Student: What is the starting design, and how does it sit on its target?

Tutor: It is a 63-residue minibinder against 2-amino-4-hydroxy-6-hydroxymethyldihydropteridine diphosphokinase from a Peregrinibacteria bacterium. All structures and binding outcomes here are computed predictions, not measurements.

Student: So these are the sequences.

Target: MKKVYLGLGSNLGDRGRNLQEALVLLERWGVKIVRSSSIYETEPWGYLDQDWFFNMVVEGETELSPEELLQATQAIERALKRVKKIHLGPRTMDIDILFYGDMVMDKPELKIPHHGIADRKSVLVPLNEIAPDFVHPILKKSIGELLSTCSDTFIVNLHD

Starting binder: MKKKKSKEEILKELEEAFDDFMEEIKEFFPEEIKKGKSPDDILFTAAIMFEVFVMDIIDELSQ

In silico complex, binder last:
């Protein structure tokens, strides 16, 4: 079993339910959830006209390879996104592989650690809740240190 | 107070949901084949799509 950290986000439909469904599917399809952060409501990035996100991070254990884990997360994202939105309303689900043990991998379709960790409070805040002492294998800084030096000004609020 | 759906309404909704999902699957398979995905990878994703579909149907019928 390898320790993994996954970032989850949803900004359409019942965002809390979407996150819960993703956790159920992760458990069924190869990722044992060991620890979950609280849910945070976060400001969307850039000039995109998007609704606000619910974001969370989970610590999991898996026997899946990095490539198999990517396939599972992408399959769950597609299944929850549904191509025809009219029947059950819109849903979104983003599942990012943040860390896979202390592995460093840089392939066109799979970068581990995830490239956006150090720059996004929507990732660092929930990750700091559950793993403040985890050391980034490239940057050689703990999550707590990365959060303390992060210049991201986007709003991140704890959701009740 | 929630209003119970008739057996006829439930059966019609179920039939429409299955037809809609089958159209989704019919679009999904050719797209994944065109991307060069293996049969095992395609079936893995389809299995998850079926599970989500069943979860959605159960939720709808649990009104």

Tutor: Yes. The binder's second helix does most of the work, laying Phe44, Ile48, Met49 and Val52 over a nonpolar patch formed by the target's Leu25, Trp29, Ala75, Ile76, Ala79 and Leu80. Target arginines line the rim and form salt bridges: Arg28 with binder Glu51, Arg82 and Arg91 with Asp56, and Arg17 with Asp59. Glu24, on the binder's first helix, also pairs with Arg82. Each candidate is compared with the template, the best design so far.

Student: What does Phe44Met do?

Tutor: It ranks better and becomes the template. On the second helix, phenylalanine touches the target's Trp29, Gln71 and Ala72. Methionine keeps Trp29 and Ala72, while binder Lys37 and Thr45 gain hydrogen bonds to Gln71. A flexible nonpolar chain may fit this edge more easily than a rigid ring.

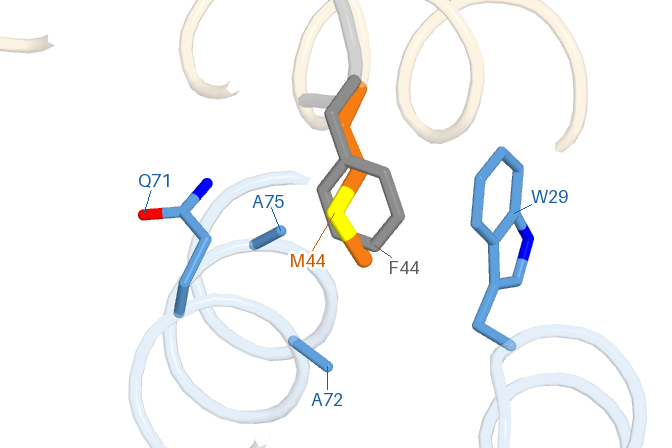
Phe44Met beside target Trp29, Gln71, Ala72 and Ala75, with the old side chain gray, the new one orange and the target's residues blue. Throughout, dashed lines are the polar contacts of just the one model drawn; the text goes by what most predictions agree on, which may be fewer bonds.

Student: And Thr45Val/Asp59His?

Tutor: This also ranks better, and both are carried forward. Valine gives up threonine's hydrogen bond to target Gln71 but adds Ala79 to its contacts with Ala75 and Arg78. Histidine stays against target Arg17, losing the salt bridge but also a likely repulsion from target Glu21. The whole binder shifts, and neither substitution can be credited alone.

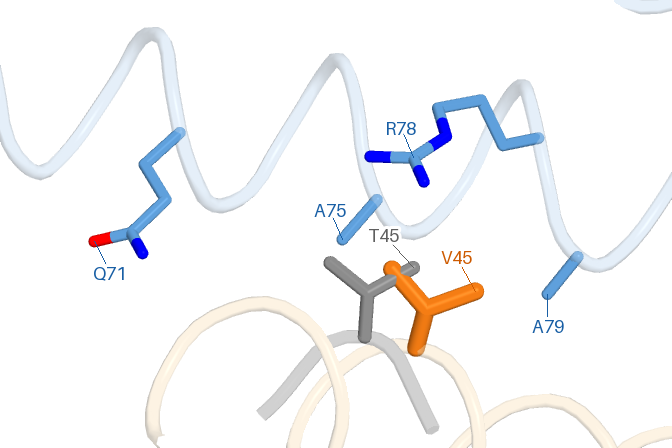
Thr45Val with target Gln71, Ala75, Arg78 and Ala79.

Student: What about Glu24Asn/Pro30Glu?

Tutor: The pair ranks better and joins the template. On the first helix, Asn24 replaces a salt bridge to target Arg82 with hydrogen bonds to its side chain and backbone, which may fix the helix more precisely. Position 30 has no lasting target contact either way, though removing proline could steady the helix. Either might be responsible.

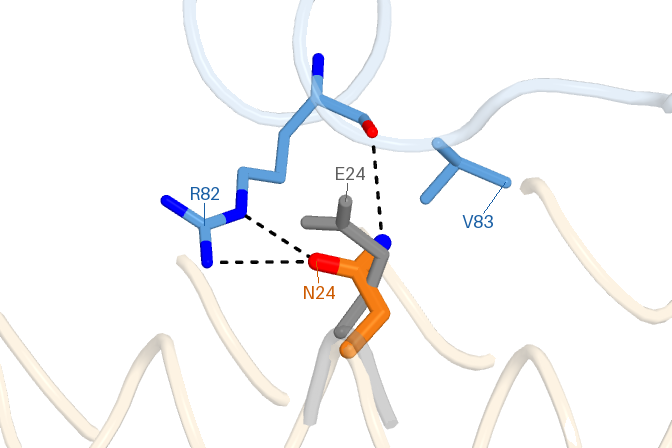
Glu24Asn with target Arg82 and Val83.

Student: How does Ile48Lys/Val52Ala fare?

Tutor: Far worse, and the binder can no longer be placed reliably. In the template, Ile48 nestles among the target's Leu25, Trp29, Ala75, Ile76 and Ala79, while Val52 meets Leu80 and Val83. Burying a charge while shrinking its neighbor probably undermines this nonpolar core.

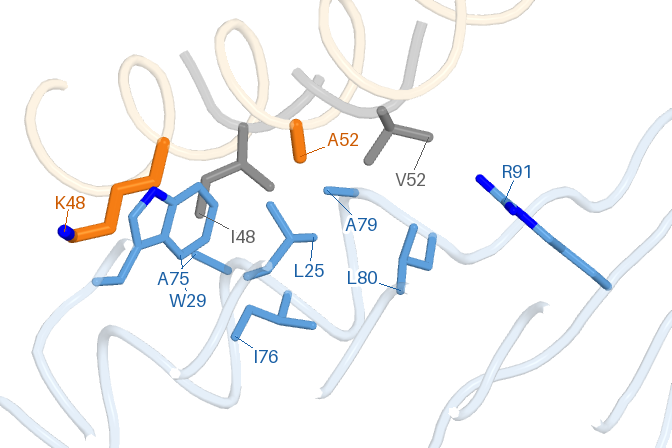
Ile48Lys/Val52Ala amid target Leu25, Trp29, Ile76, Ala79 and Leu80.

Student: What happens with Met22Lys/Ile57Leu?

Tutor: It ranks about the same, so the template stays. Position 22 makes no lasting target contact. Leu57 newly reaches target Ile86, but binder Phe21 leaves Val83 and Asn24 loses its bond to the Arg82 side chain, so gains and losses may cancel.

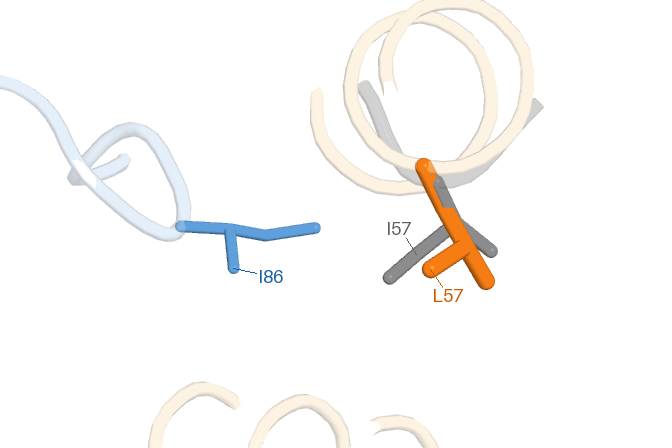
Ile57Leu near target Ile86.

Student: And Glu32Trp?

Tutor: That candidate ranks far worse. Glu32, on the first helix, forms a salt bridge with target Arg78, whereas tryptophan only leans against it. Binder Glu31 takes over the bridge, but Asn24 loses its hydrogen bonds to Arg82. The bulky, uncharged ring seems to disturb how this helix sits.

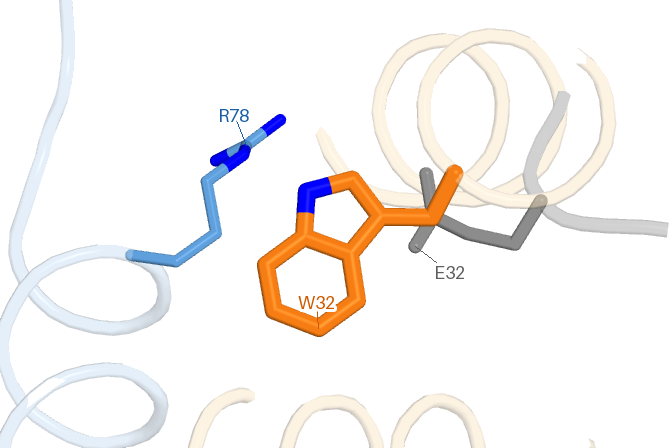
Glu32Trp beside target Arg78.

Student: What comes of Lys2His/Leu43Met?

Tutor: The ranking is essentially unchanged, and neither is kept. Position 2, near the chain's start, and position 43, on the second helix, lack steady target contacts before and after.

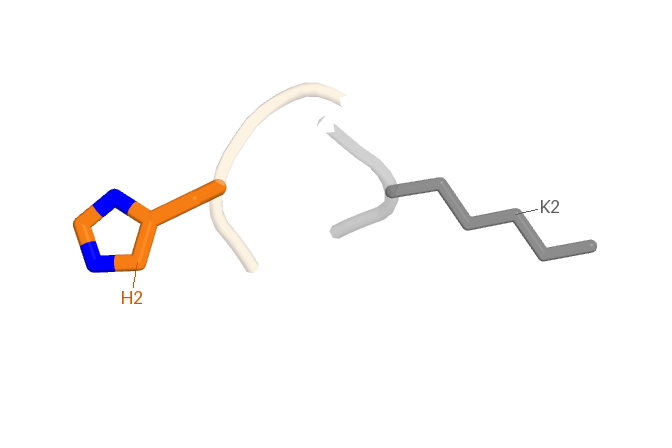
Lys2His, with the old binder laid onto the new pose and no target residue near enough to draw.

Student: How about Met44Asn/Met55Tyr?

Tutor: It ranks far worse. Met44 now touches the target's Trp29, Gln71 and Ala75, and the shorter, polar asparagine keeps only Trp29. Further along the helix, Met55 lies against target Glu21, Val24 and Leu25, with a backbone hydrogen bond to Arg17; tyrosine keeps only Val24. Both ends of the patch lose coverage, so either could explain the drop.

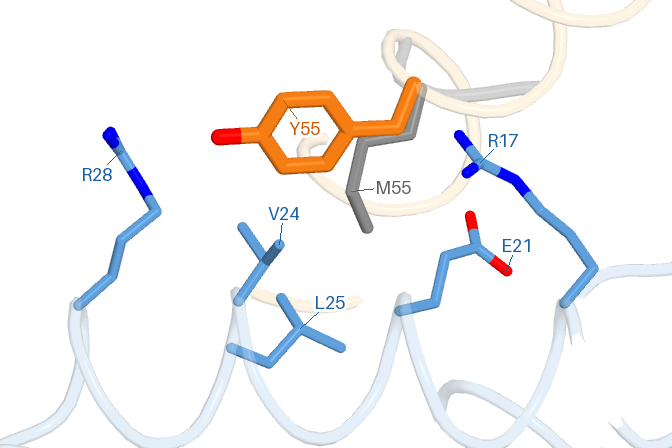
Met55Tyr with target Arg17, Glu21, Val24, Leu25 and Arg28.

Student: What does Asp19Ala do?

Tutor: It ranks level with the template, which stays. Neither side chain at this first-helix position engages the target, and a new contact between binder Glu60 and target Ile86 brings no evident benefit.

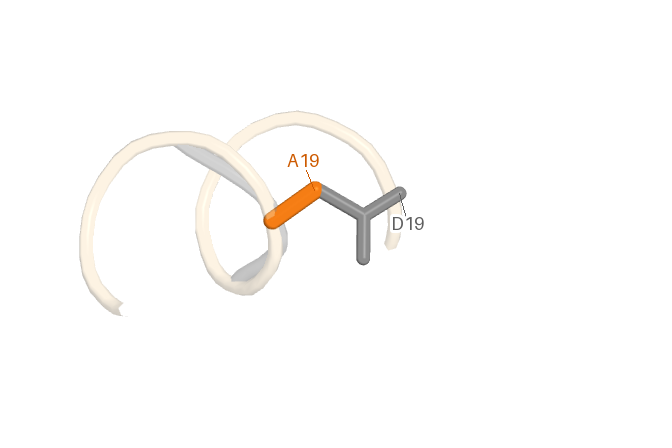
Asp19Ala, with no target residue near enough to draw.

Student: And Glu32Gln/Asp56Glu?

Tutor: This one ranks worse. Neutral Gln32 loses the salt bridge and only grazes target Arg78. The longer Glu56 keeps its bridge to target Arg91 and adds Arg17, though it remains near the negative Glu21. Losing the charge at 32 is a plausible cause, consistent with the tryptophan result, but is not isolated here.

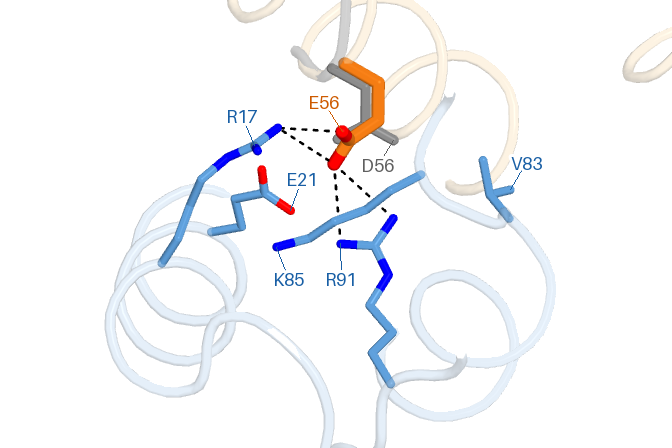
Asp56Glu with target Arg17, Glu21, Lys85 and Arg91.

Student: Where does Lys37Glu/Val52Met land?

Tutor: It ranks far worse. In the binder's loop, Glu37 removes a positive charge near target Arg78 but finds no partner. Met52 adds target Leu25 and Ala79 to valine's contacts, yet binder Met55 comes away from Glu21 and Val24. The longer chain may crowd the core, although the loop substitution could contribute.

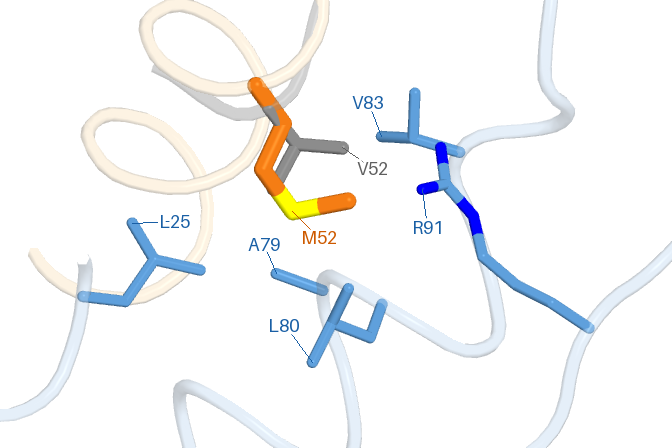
Val52Met among target Leu25, Ala79, Leu80, Val83 and Arg91.

Student: What about Asp41Leu/Ile48Lys?

Tutor: It ranks far worse, with no dependable binding position. In the template, Asp41 merely brushes target Gln71, whereas Ile48 fills the middle of the patch. Both candidates with Lys48 behave this way, which points to the buried charge, though it never appears alone.

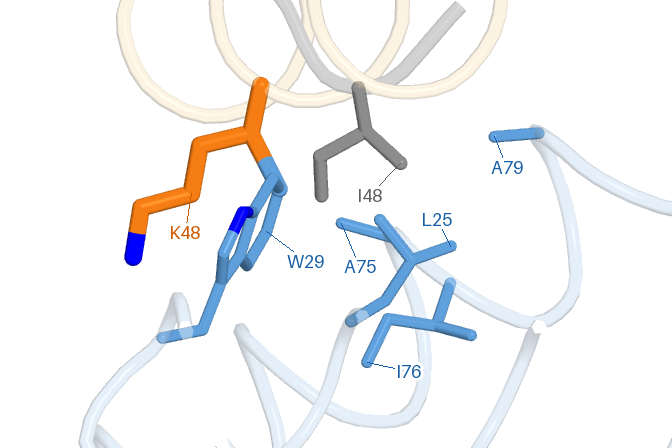
Ile48Lys among target Leu25, Trp29, Ala75, Ile76 and Ala79.

Student: And Asn24Trp/Asp56Trp?

Tutor: The result is a far worse ranking. Trp24 lies along the target's Val83, Lys84 and Lys85 but gives up the hydrogen bonds to Arg82. Trp56 keeps Lys85 and loses the Arg91 salt bridge. Added bulk apparently cannot replace these polar pairings.

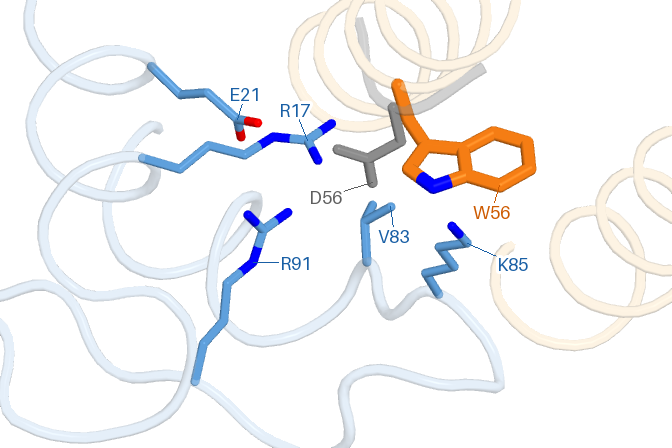
Asp56Trp with target Arg17, Glu21, Val83, Lys85 and Arg91.

Student: What happens with Ile57Ala/His59Phe?

Tutor: It ranks about the same and is not adopted. Ala57 only skims target Ile86. Phe59 rests against target Arg17 without histidine's hydrogen bond, suggesting that a ring there may be enough.

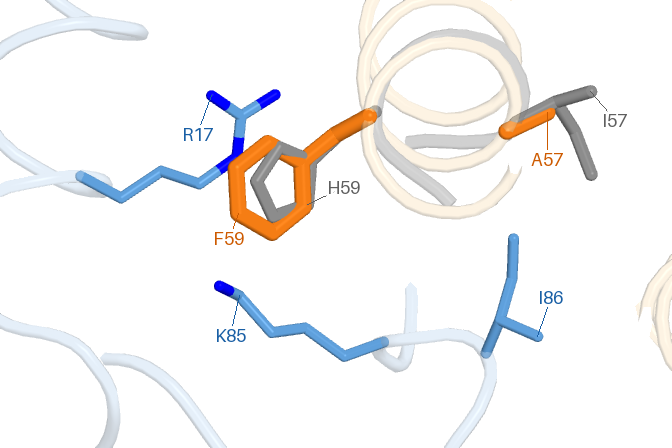
Ile57Ala/His59Phe with target Arg17, Lys85 and Ile86.

Student: How does Glu51Arg/Phe53Tyr do?

Tutor: Far worse, and where the binder sits becomes uncertain. In the template, Glu51 touches target Leu25, pairs with Arg28 and hydrogen-bonds to Trp29, while Phe53 hardly reaches Val83. Placing a positive charge against Arg28 is the likelier culprit.

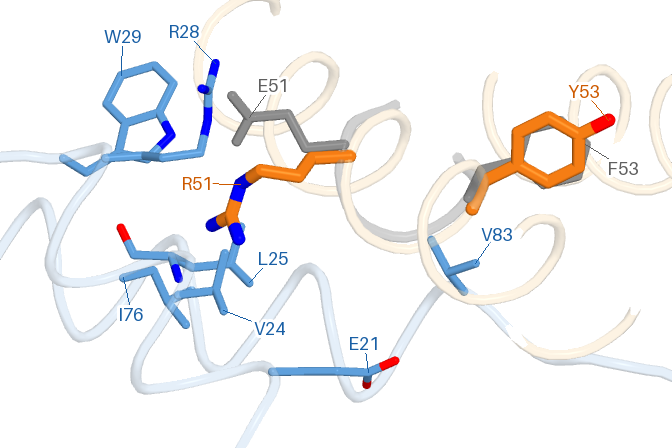
Glu51Arg/Phe53Tyr laid onto the template's pose, with target Leu25, Arg28, Trp29 and Val83.

Student: And Glu27Asp/Glu60His?

Tutor: The ranking hardly moves, so the template stands. Either acid at 27 makes only glancing contact with target Arg82. Position 60 trades a faint touch on target His87 for contact with Ile86. Both seem peripheral.

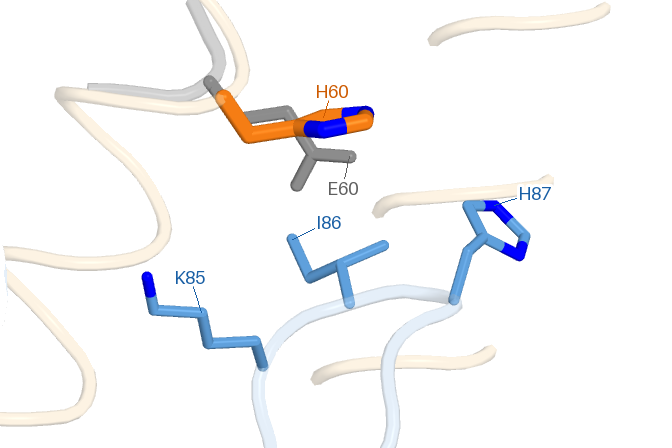
Glu60His near target Lys85, Ile86 and His87.

Student: What about Phe28Met/Val52Tyr?

Tutor: That pair ranks far worse. On the first helix, Met28 meets target Arg78, whereas phenylalanine meets Arg82. Tyr52 hydrogen-bonds to target Glu21 and Arg91 and adds Leu25 and Ala79, but leaves Val83. Meanwhile, binder Asn24 loses its bond to the Arg82 side chain and Met44 leaves Ala75. The large ring may pry the interface out of line, though Met28 could share the blame.

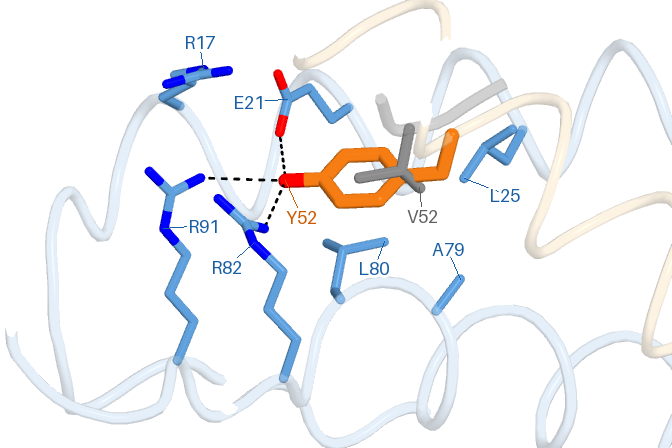
Val52Tyr among target Glu21, Leu25, Ala79, Leu80 and Arg91.

Student: And Val45Ile/His59Tyr?

Tutor: It ranks on a par with the template and is not kept. Isoleucine touches target Ala75 and Arg78 just as valine does. Tyrosine, like phenylalanine earlier, stays against target Arg17 without the hydrogen bond.

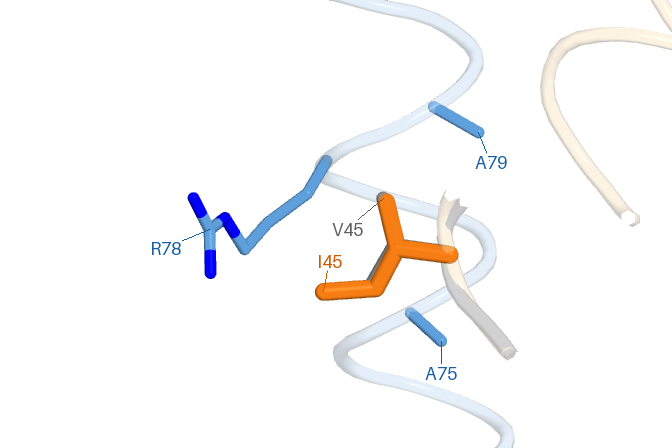
Val45Ile with target Ala75, Arg78 and Ala79.

Student: Which design is best overall?

Tutor: The one carrying Glu24Asn/Pro30Glu/Phe44Met/Thr45Val/Asp59His. It ranks far better than the start, and its interface is predicted with confidence.

Final binder: MKKKKSKEEILKELEEAFDDFMENIKEFFEEEIKKGKSPDDILMVAAIMFEVFVMDIIHELSQ

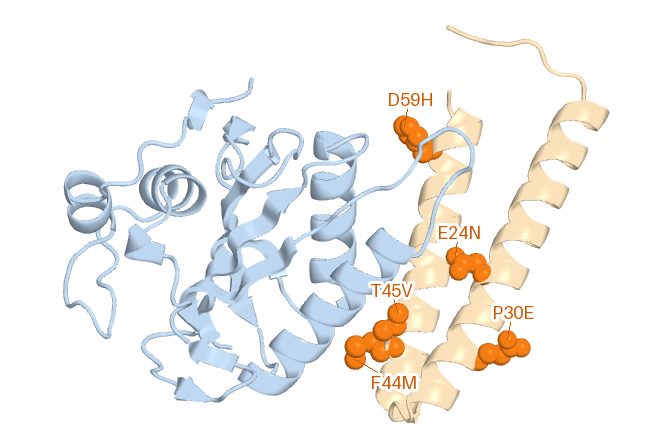
The final complex, with the target pale blue, the binder pale orange and the side chains that differ from the start as orange spheres.

Student: So what does this target want from a binder?

Tutor: The predictions favor a snug nonpolar stripe on the second helix: Ile48 at the center of the target's Leu25, Trp29 and Ile76 patch, compact Val52 against Leu80 and Val83, and Met44, Met49 and Met55 around them. Position 45 takes valine or isoleucine.

Around that core, they favor partners for the target's arginines: Glu51 for Arg28, Glu32 for Arg78, an acid at 56 for Arg91, Asn24 for Arg82, and a histidine or another aromatic ring at 59 for Arg17.

They argue against a charge at 48, a positive residue at 51, tryptophan in place of the polar partners, and shrinking or enlarging Val52, though most of that evidence comes from paired substitutions. Positions away from the interface, such as 2, 19 and 43, appear tolerant, and extra contacts alone do not make a design rank better.